A leucine sits at the centre of this site, on a target helix where several binder side chains gather around it. The target is a polyketide cyclase/dehydrase from Alphaproteobacteria, and the binder is a 74-residue minibinder. Every structure and outcome here is a computed prediction, untested by experiment.

Target: MKFKVSEDIDAPAQITWARFTDFSGIEADAKGRGADIARVGNWSDPAEGCGWRGSIKVRGRVRPVTSKISAIHQPERCEIATTIGGMDAVYEMAFLSLRDDMTRVQVVLDLSANTLSARLAMQTLKLARGRVMQRLQGLLARQGNLAEEDYRRARD

Starting binder: SKKERKAKLRKNWKDFKQAYKDIMAETIELVREDAAKAGGEERKKIIEAGKEARKEFRQIKKEVKKQYKEKLAQ

A model of the two together, with the target as the first chain:
């Protein structure tokens, strides 16, 4: 099951990339939401195969989570493959430079079920497609606004 | 051990049944909320989609129960 969203951001591709791939910030945000995750192998520079392992609480239940960068090509594309319990999620970010100060970000979230319990959750997600789309669009808008702010600061 | 294997099977079946109950309740509430905001043909489509999802839930539960019984008998 795929969800696709796009946002045009008034910032150069490198600045937009840096905001959307701020893994330290992403880790901090996830931990603030109750995730218990750590980097596998103490990497500092993101590369294909770099990842995270731990657990996350989903609807009151603790689920194992593993995540890794499955493809990374700065500043154009980053793909992150995640498993939460019996659900696989492939999160792809693509950055198209429309001009020197404008970047189109396209995000594709591809969900699949590996367990029978995850198959149940997939059916409910089909009904909630609009809600998932709105959440993804909100994420892009929020991160896009931060990238535009980063660009303003970089010009000061 | 055979005793430990069967205990794990029973726990997994109990855990699946709880997940089924929770997800069914979430789906019913989702359909109710969306249907309340809609009218006419859109409301009918929402209700029908909910019926189809519950059919899939019952099929999945049937498959899981069958596998559980077969594995428990081994």
């Amino acid at each position: 099951m795929k969800f696709k969203v796009s946002e045009d951001i008034d910032a150069p591709a490198q600045i937009t990339w840096a905001r959307f791939t701020d893994f330290s910030g992403i880790e901090a945000d996830a931990k603030g939401r109750g995730a218990d995750i750590a980097r596998v192998g103490n990497w500092s520079d993101p590369a294909e195969g770099c990842g995270w392992r731990g657990s996350i609480k989903v609807r009151g239940r603790v689920r194992p989570v593993t995540s890794k960068i499955s493809a990374i090509h700065q500043p154009e594309r980053c793909e992150i493959a995640t498993t939460i319990g019996g659900m696989d999620a492939v999160y792809e970010m693509a950055f198209l430079s429309l001009r020197d100060d404008m970047t189109r970000v396209q995000v594709v979230l591809d969900l699949s079920a590996n367990t029978l319990s995850a198959r149940l959750a997939m059916q409910t997600l089909k009904l909630a497609r609009g809600r998932v789309m709105q959440r993804l669009q909100g994420l892009l808008a929020r991160q896009g606004n931060l990238a535009e702010e980063d660009y303003r600061r970089a010009r000061d | 051990s055979k005793k430990e294997r069967k205990a794990k099977l029973r726990k997994n079946w109990k855990d699946f049944k709880q997940a089924y109950k929770d997800i069914m309740a979430e789906t019913i509430e989702l359909v109710r909320e969306d249907a309340a905001k809609a009218g006419g043909e859109e409301r009918k489509k929402i209700i029908e989609a909910g019926k189809e999802a519950r059919k899939e839930f019952r099929q999945i539960k049937k498959e899981v129960k069958k596998q559980y019984k077969e594995k428990l008998a081994q």

That leucine is target Leu120, flanked along its helix by Leu116 and Leu127, with several arginines around the edges of the site. The binder meets this surface with two helices. Each round mutates the best design so far and is judged against it.

## Round 1: p.Glu63Ala

With p.Glu63Ala, predicted binding is essentially unchanged. Binder Glu63, on helix 2, forms a salt bridge with target Arg119, whereas alanine makes no lasting contact. The bridge apparently adds little, and the starting design stays.

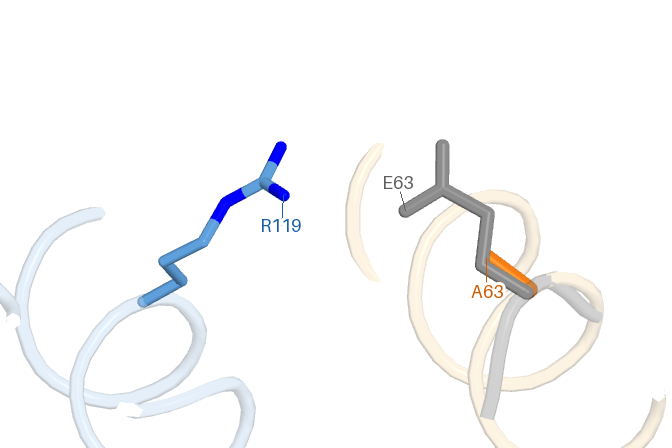
The p.Glu63Ala site, with the old side chain in gray, the new one in orange and target Arg119 in blue. Only one of the repeated predictions is pictured each time, with dashes for its possible hydrogen bonds; the text goes by what most predictions agree on, which may be fewer bonds.

## Round 2: p.Phe57Trp

The p.Phe57Trp variant ranks lower. Phe57, on binder helix 2, rests against target Leu120 and Gln123. With tryptophan the binder cannot be placed reliably, perhaps because the larger ring does not fit.

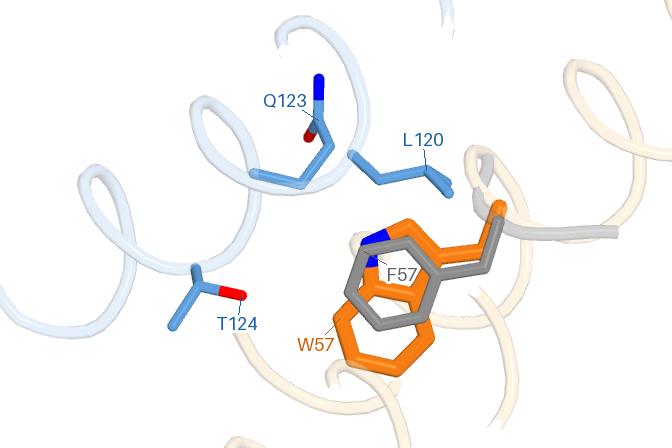
Mutation p.Phe57Trp beside target Leu120, Gln123 and Thr124.

## Round 3: p.Ala53Glu

Mutation p.Ala53Glu scores far below the starting design. Ala53, on binder helix 2, lies against target Leu127, and glutamate leaves the binding mode uncertain. A long, charged side chain probably suits this close hydrophobic contact poorly.

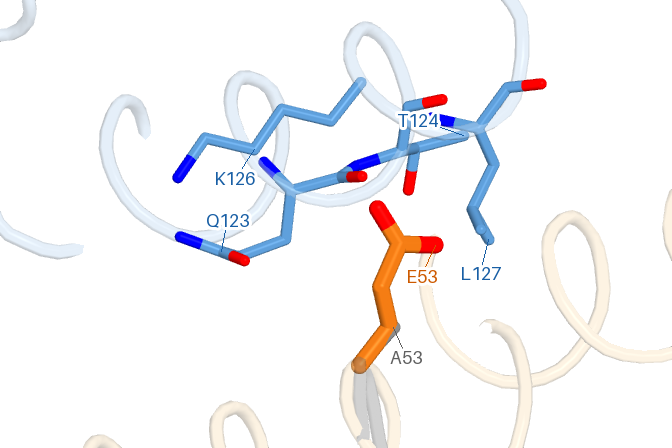
Mutation p.Ala53Glu laid onto the earlier design's pose, with target Gln123, Thr124, Lys126 and Leu127.

## Round 4: p.Phe16Ser/p.Leu30Tyr

Predicted binding is greatly reduced by p.Phe16Ser/p.Leu30Tyr. On binder helix 1, Phe16 covers target Leu116, Ser117 and Leu120, while Leu30 meets target Leu127, Ala128 and Arg131. The double mutant yields no dependable complex, and this round cannot divide the blame.

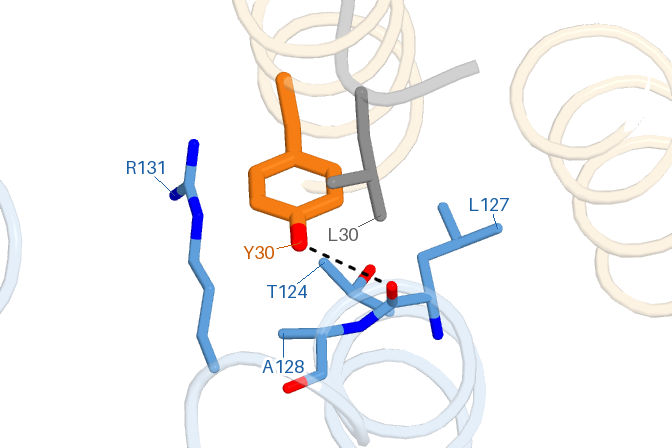
The p.Leu30Tyr mutation with target Thr124, Leu127, Ala128 and Arg131.

## Round 5: p.Leu30Ser

The design ranks lower with p.Leu30Ser. Serine is probably too short and polar to replace leucine against target Leu127, Ala128 and Arg131, although the variant's placement is too uncertain to show this.

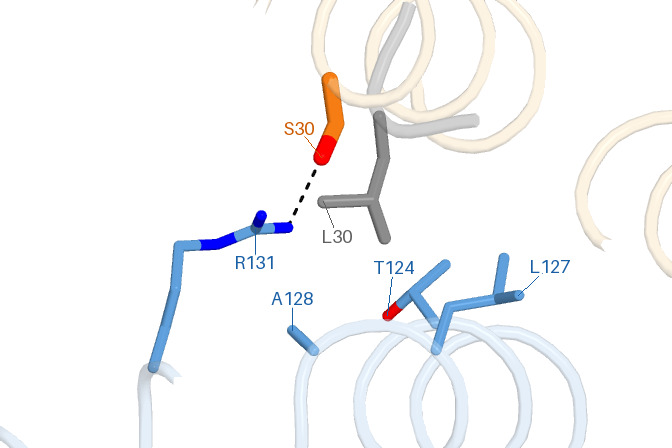
Mutation p.Leu30Ser near target Thr124, Leu127, Ala128 and Arg131.

## Round 6: p.Ala19Asp

With p.Ala19Asp, predicted binding is greatly improved. Ala19, on binder helix 1, only grazes target Ser117. Aspartate hydrogen-bonds to that serine and forms salt bridges with target Arg61 and Arg63, while binder Asp15 gains a backbone hydrogen bond to Arg61. Pairing a carboxylate with these positive strand residues likely explains the gain, and the mutation is carried forward.

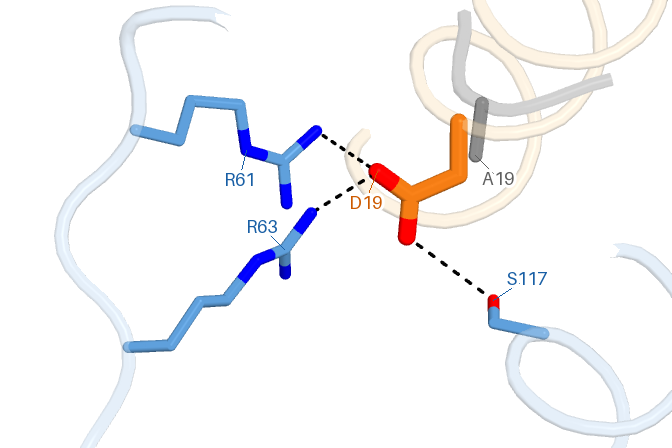
Mutation p.Ala19Asp with target Arg61, Arg63 and Ser117.

## Round 7: p.Thr27Asn

The p.Thr27Asn variant scores far below the best design so far. Thr27, on binder helix 1, hydrogen-bonds to target Thr124, and with asparagine no trustworthy arrangement emerges. Both residues are polar, so threonine's shape and hydroxyl position may be what matters.

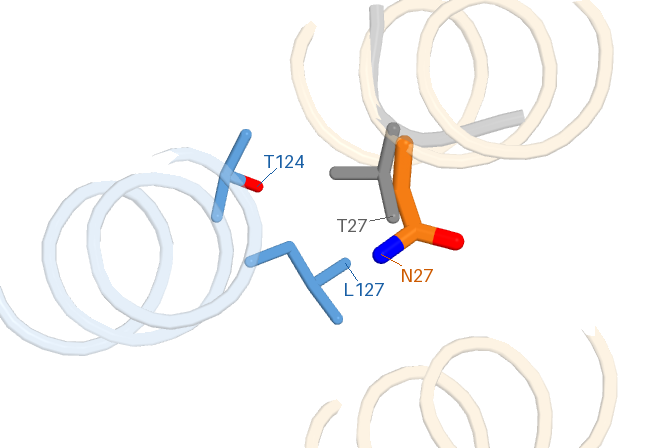
Mutation p.Thr27Asn beside target Thr124 and Leu127.

## Round 8: p.Leu30Gln

Mutation p.Leu30Gln ranks far lower. Leucine's contacts with target Leu127, Ala128 and Arg131 give way to a poorly defined complex. Glutamine has the reach that serine lacks, which suggests that polarity is a problem here.

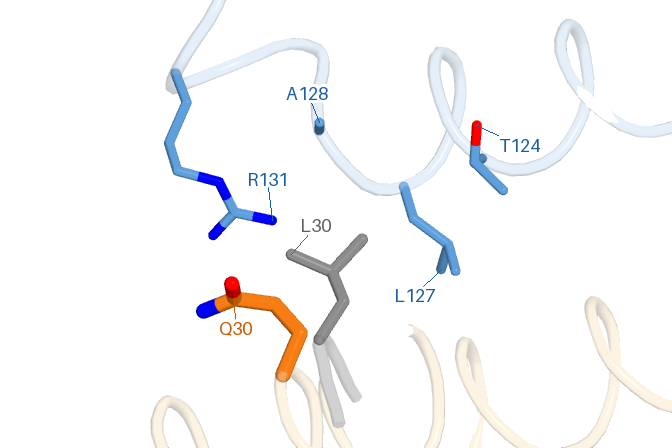
Mutation p.Leu30Gln with target Thr124, Leu127, Ala128 and Arg131.

## Round 9: p.Asp15Glu/p.Ile23Gln

Together, p.Asp15Glu/p.Ile23Gln score above the best design so far, and both helix 1 mutations are kept. Binder Glu15 loses the backbone hydrogen bond to target Arg61 and has no persistent contact. Binder Ile23 touches target Arg59, Leu120 and Ala121; glutamine keeps the latter two and adds packing and a hydrogen bond with target Thr124. That bond could help, but neither mutation is tested alone.

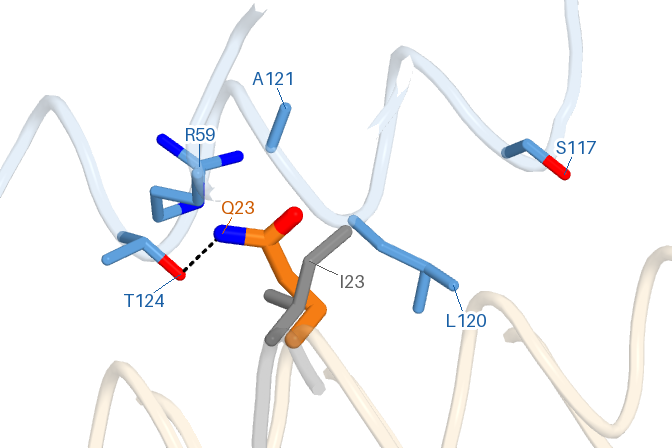
The p.Ile23Gln mutation among target Arg59, Ser117, Leu120, Ala121 and Thr124.

## Round 10: p.Tyr20Gln

Predicted binding is reduced by p.Tyr20Gln. Either side chain touches target Leu120, but other helix 1 contacts change. Binder Asp19 and Gln23 pick up target Arg59, and Gln23 bonds to the backbone of target Ala121. Meanwhile binder Thr27 loses its bond to target Thr124, Leu30 leaves target Leu127, and Lys37 parts from target Arg131. The tyrosine ring may help seat the whole helix.

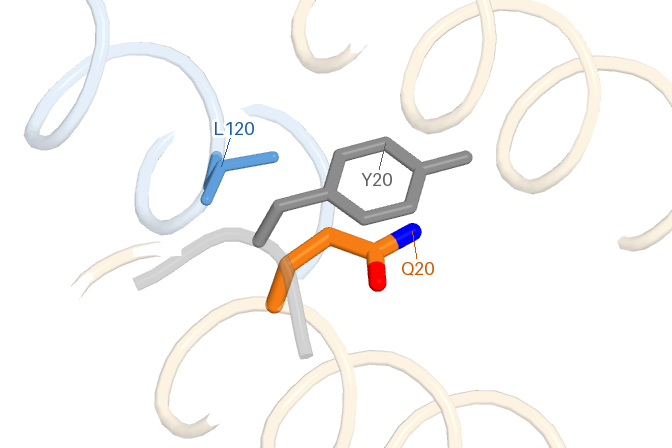
Mutation p.Tyr20Gln beside target Leu120.

## Round 11: p.Leu30Tyr

On its own, p.Leu30Tyr ranks lower. Tyrosine keeps target Ala128 and Arg131 but trades Leu127 for Thr124, and binder Gln23 gains a hydrogen bond to target Arg59. Losing the hydrophobic Leu127 contact plausibly outweighs these additions.

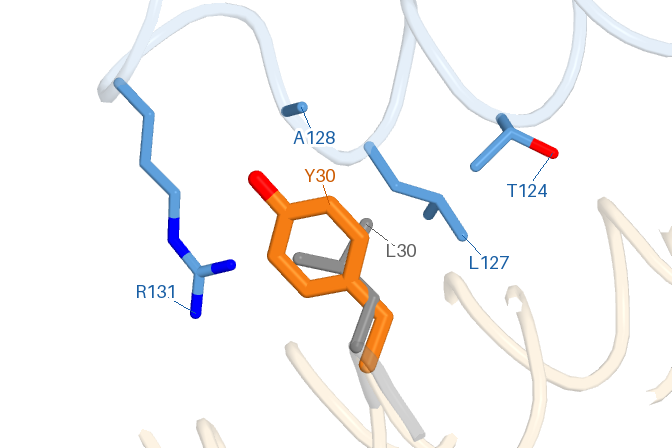
Mutation p.Leu30Tyr near target Thr124, Leu127, Ala128 and Arg131.

## Round 12: p.Val64Ala

The p.Val64Ala variant ranks higher and becomes the best design so far. Val64, on binder helix 2, sits against target Leu116, which alanine hardly reaches. The contacts do not explain the gain, though alanine's stronger preference for helices might contribute.

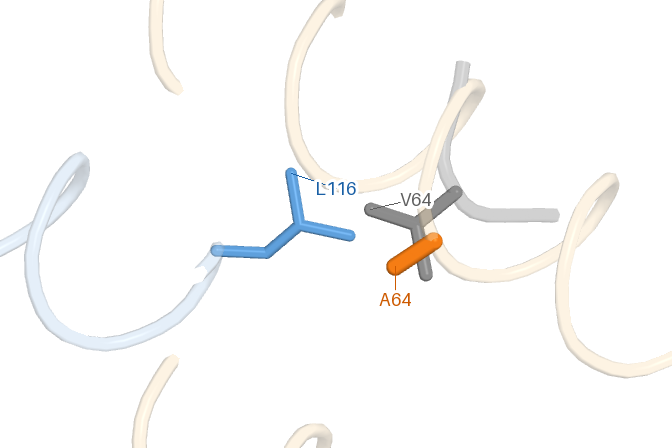
Mutation p.Val64Ala beside target Leu116.

## Round 13: p.Ile60Val

Mutation p.Ile60Val leaves predicted binding about the same and is not kept. Both side chains reach from binder helix 2 to target Leu116, Arg119 and Leu120, so isoleucine's extra carbon seems dispensable.

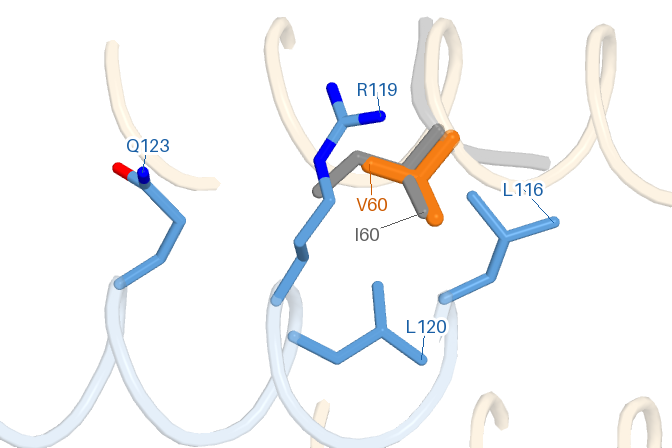
Mutation p.Ile60Val with target Leu116, Arg119, Leu120 and Gln123.

## Round 14: p.Glu56Leu

The ranking holds roughly steady with p.Glu56Leu. Glutamate and leucine both lean on target Gln123, suggesting that charge matters little at this helix 2 position. The binder retains Glu56.

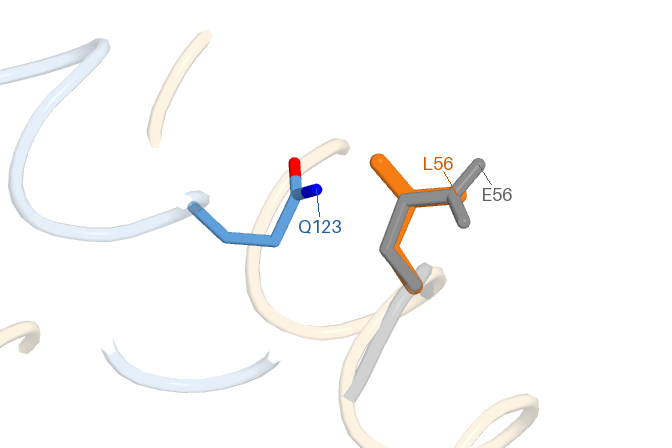
Mutation p.Glu56Leu beside target Gln123.

## Round 15: p.Phe57Glu

The p.Phe57Glu variant scores about level with the best design so far, so Phe57 stays. Glutamate preserves the contacts with target Leu120 and Gln123 and adds a hydrogen bond to Thr124, possibly offsetting the lost ring. Given the tryptophan result on an earlier design, excess bulk seems more costly here than polarity.

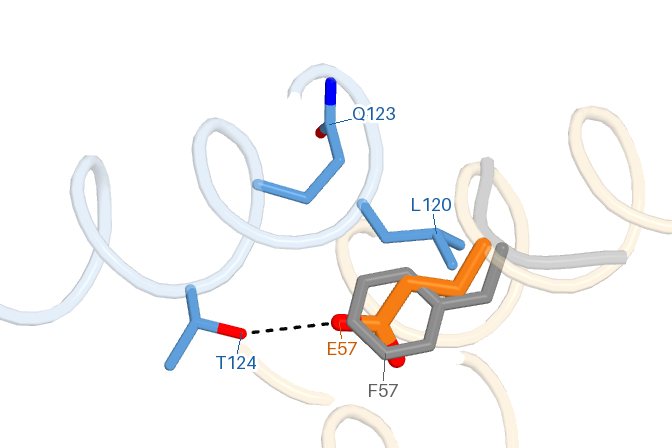
Mutation p.Phe57Glu with target Leu120, Gln123 and Thr124.

## Round 16: p.Leu30Met

Predicted binding is practically unchanged by p.Leu30Met, and leucine remains. Methionine keeps target Leu127, Ala128 and Arg131 and also reaches Thr124. Target Arg131 loses both its salt bridge with binder Glu33 and its like-charged neighbour, binder Lys37. A flexible hydrophobic chain appears to be an adequate substitute.

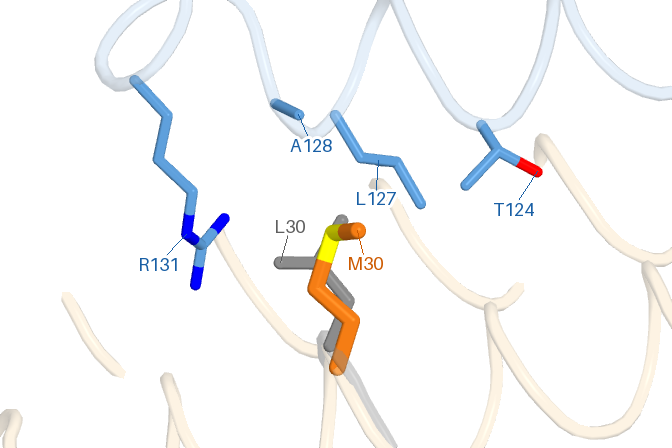
Mutation p.Leu30Met among target Thr124, Leu127, Ala128 and Arg131.

## Round 17: p.Phe16Gly

With p.Phe16Gly, the design ranks far lower. Glycine holds none of the ring's contacts with target Leu116, Ser117 and Leu120, and binder Glu63 also loses touch with Leu116. Uncovering this hydrophobic patch is the likely cost, and glycine may also loosen helix 1.

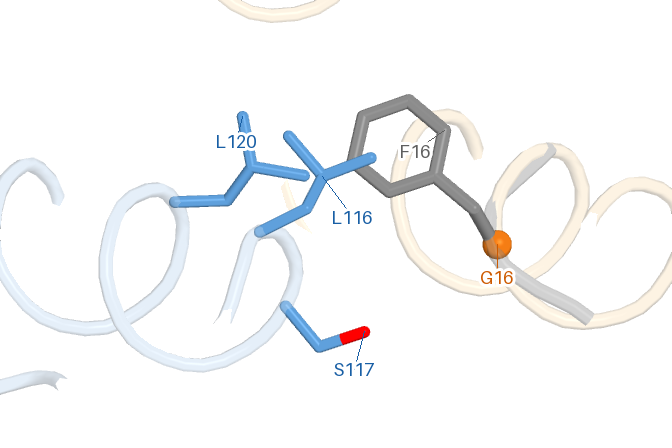
Mutation p.Phe16Gly with target Leu116, Ser117 and Leu120.

## The overall best design

The design from round 12 is the best overall. It carries p.Asp15Glu/p.Ala19Asp/p.Ile23Gln/p.Val64Ala and scores far above the start.

Final binder: SKKERKAKLRKNWKEFKQDYKDQMAETIELVREDAAKAGGEERKKIIEAGKEARKEFRQIKKEAKKQYKEKLAQ

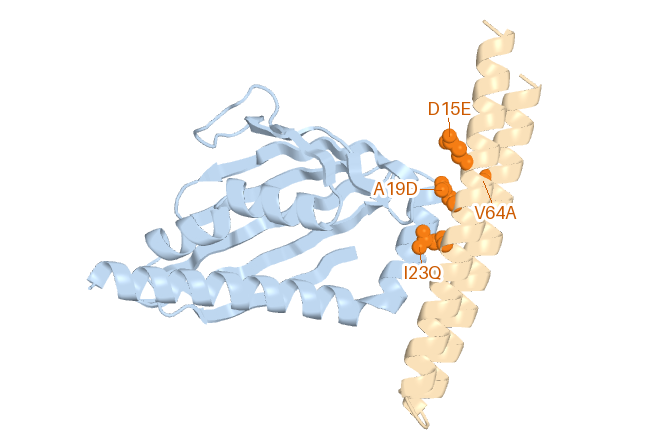
The whole final complex, with the target in pale blue, the binder in pale orange and side chains that differ from the start as orange spheres.

## What this target wants

The predictions favor hydrophobic cover along the target's leucines: binder Phe16 over Leu116 and Leu120, binder Tyr20 against Leu120, and leucine or methionine at binder position 30 joining the small Ala53 against Leu127.

They also favor well-placed polar groups. Binder Asp19, facing target Arg61, Arg63 and Ser117, gives the largest predicted gain, and binder Thr27 supplies a hydrogen bond to target Thr124. Binder Gln23 bonds there too, though its effect is not separated from that of Glu15. Binder Asp22, Glu26, Glu33 and Asp34 pair with the surrounding arginines but are never varied.

Much of helix 2 is more tolerant: positions 56, 57, 60 and 63 each accept a substitute, and alanine is preferred to valine at 64. The predictions argue against removing the rings at 16 or 20, and against asparagine at 27, polar residues or tyrosine at 30, glutamate at 53 and tryptophan at 57.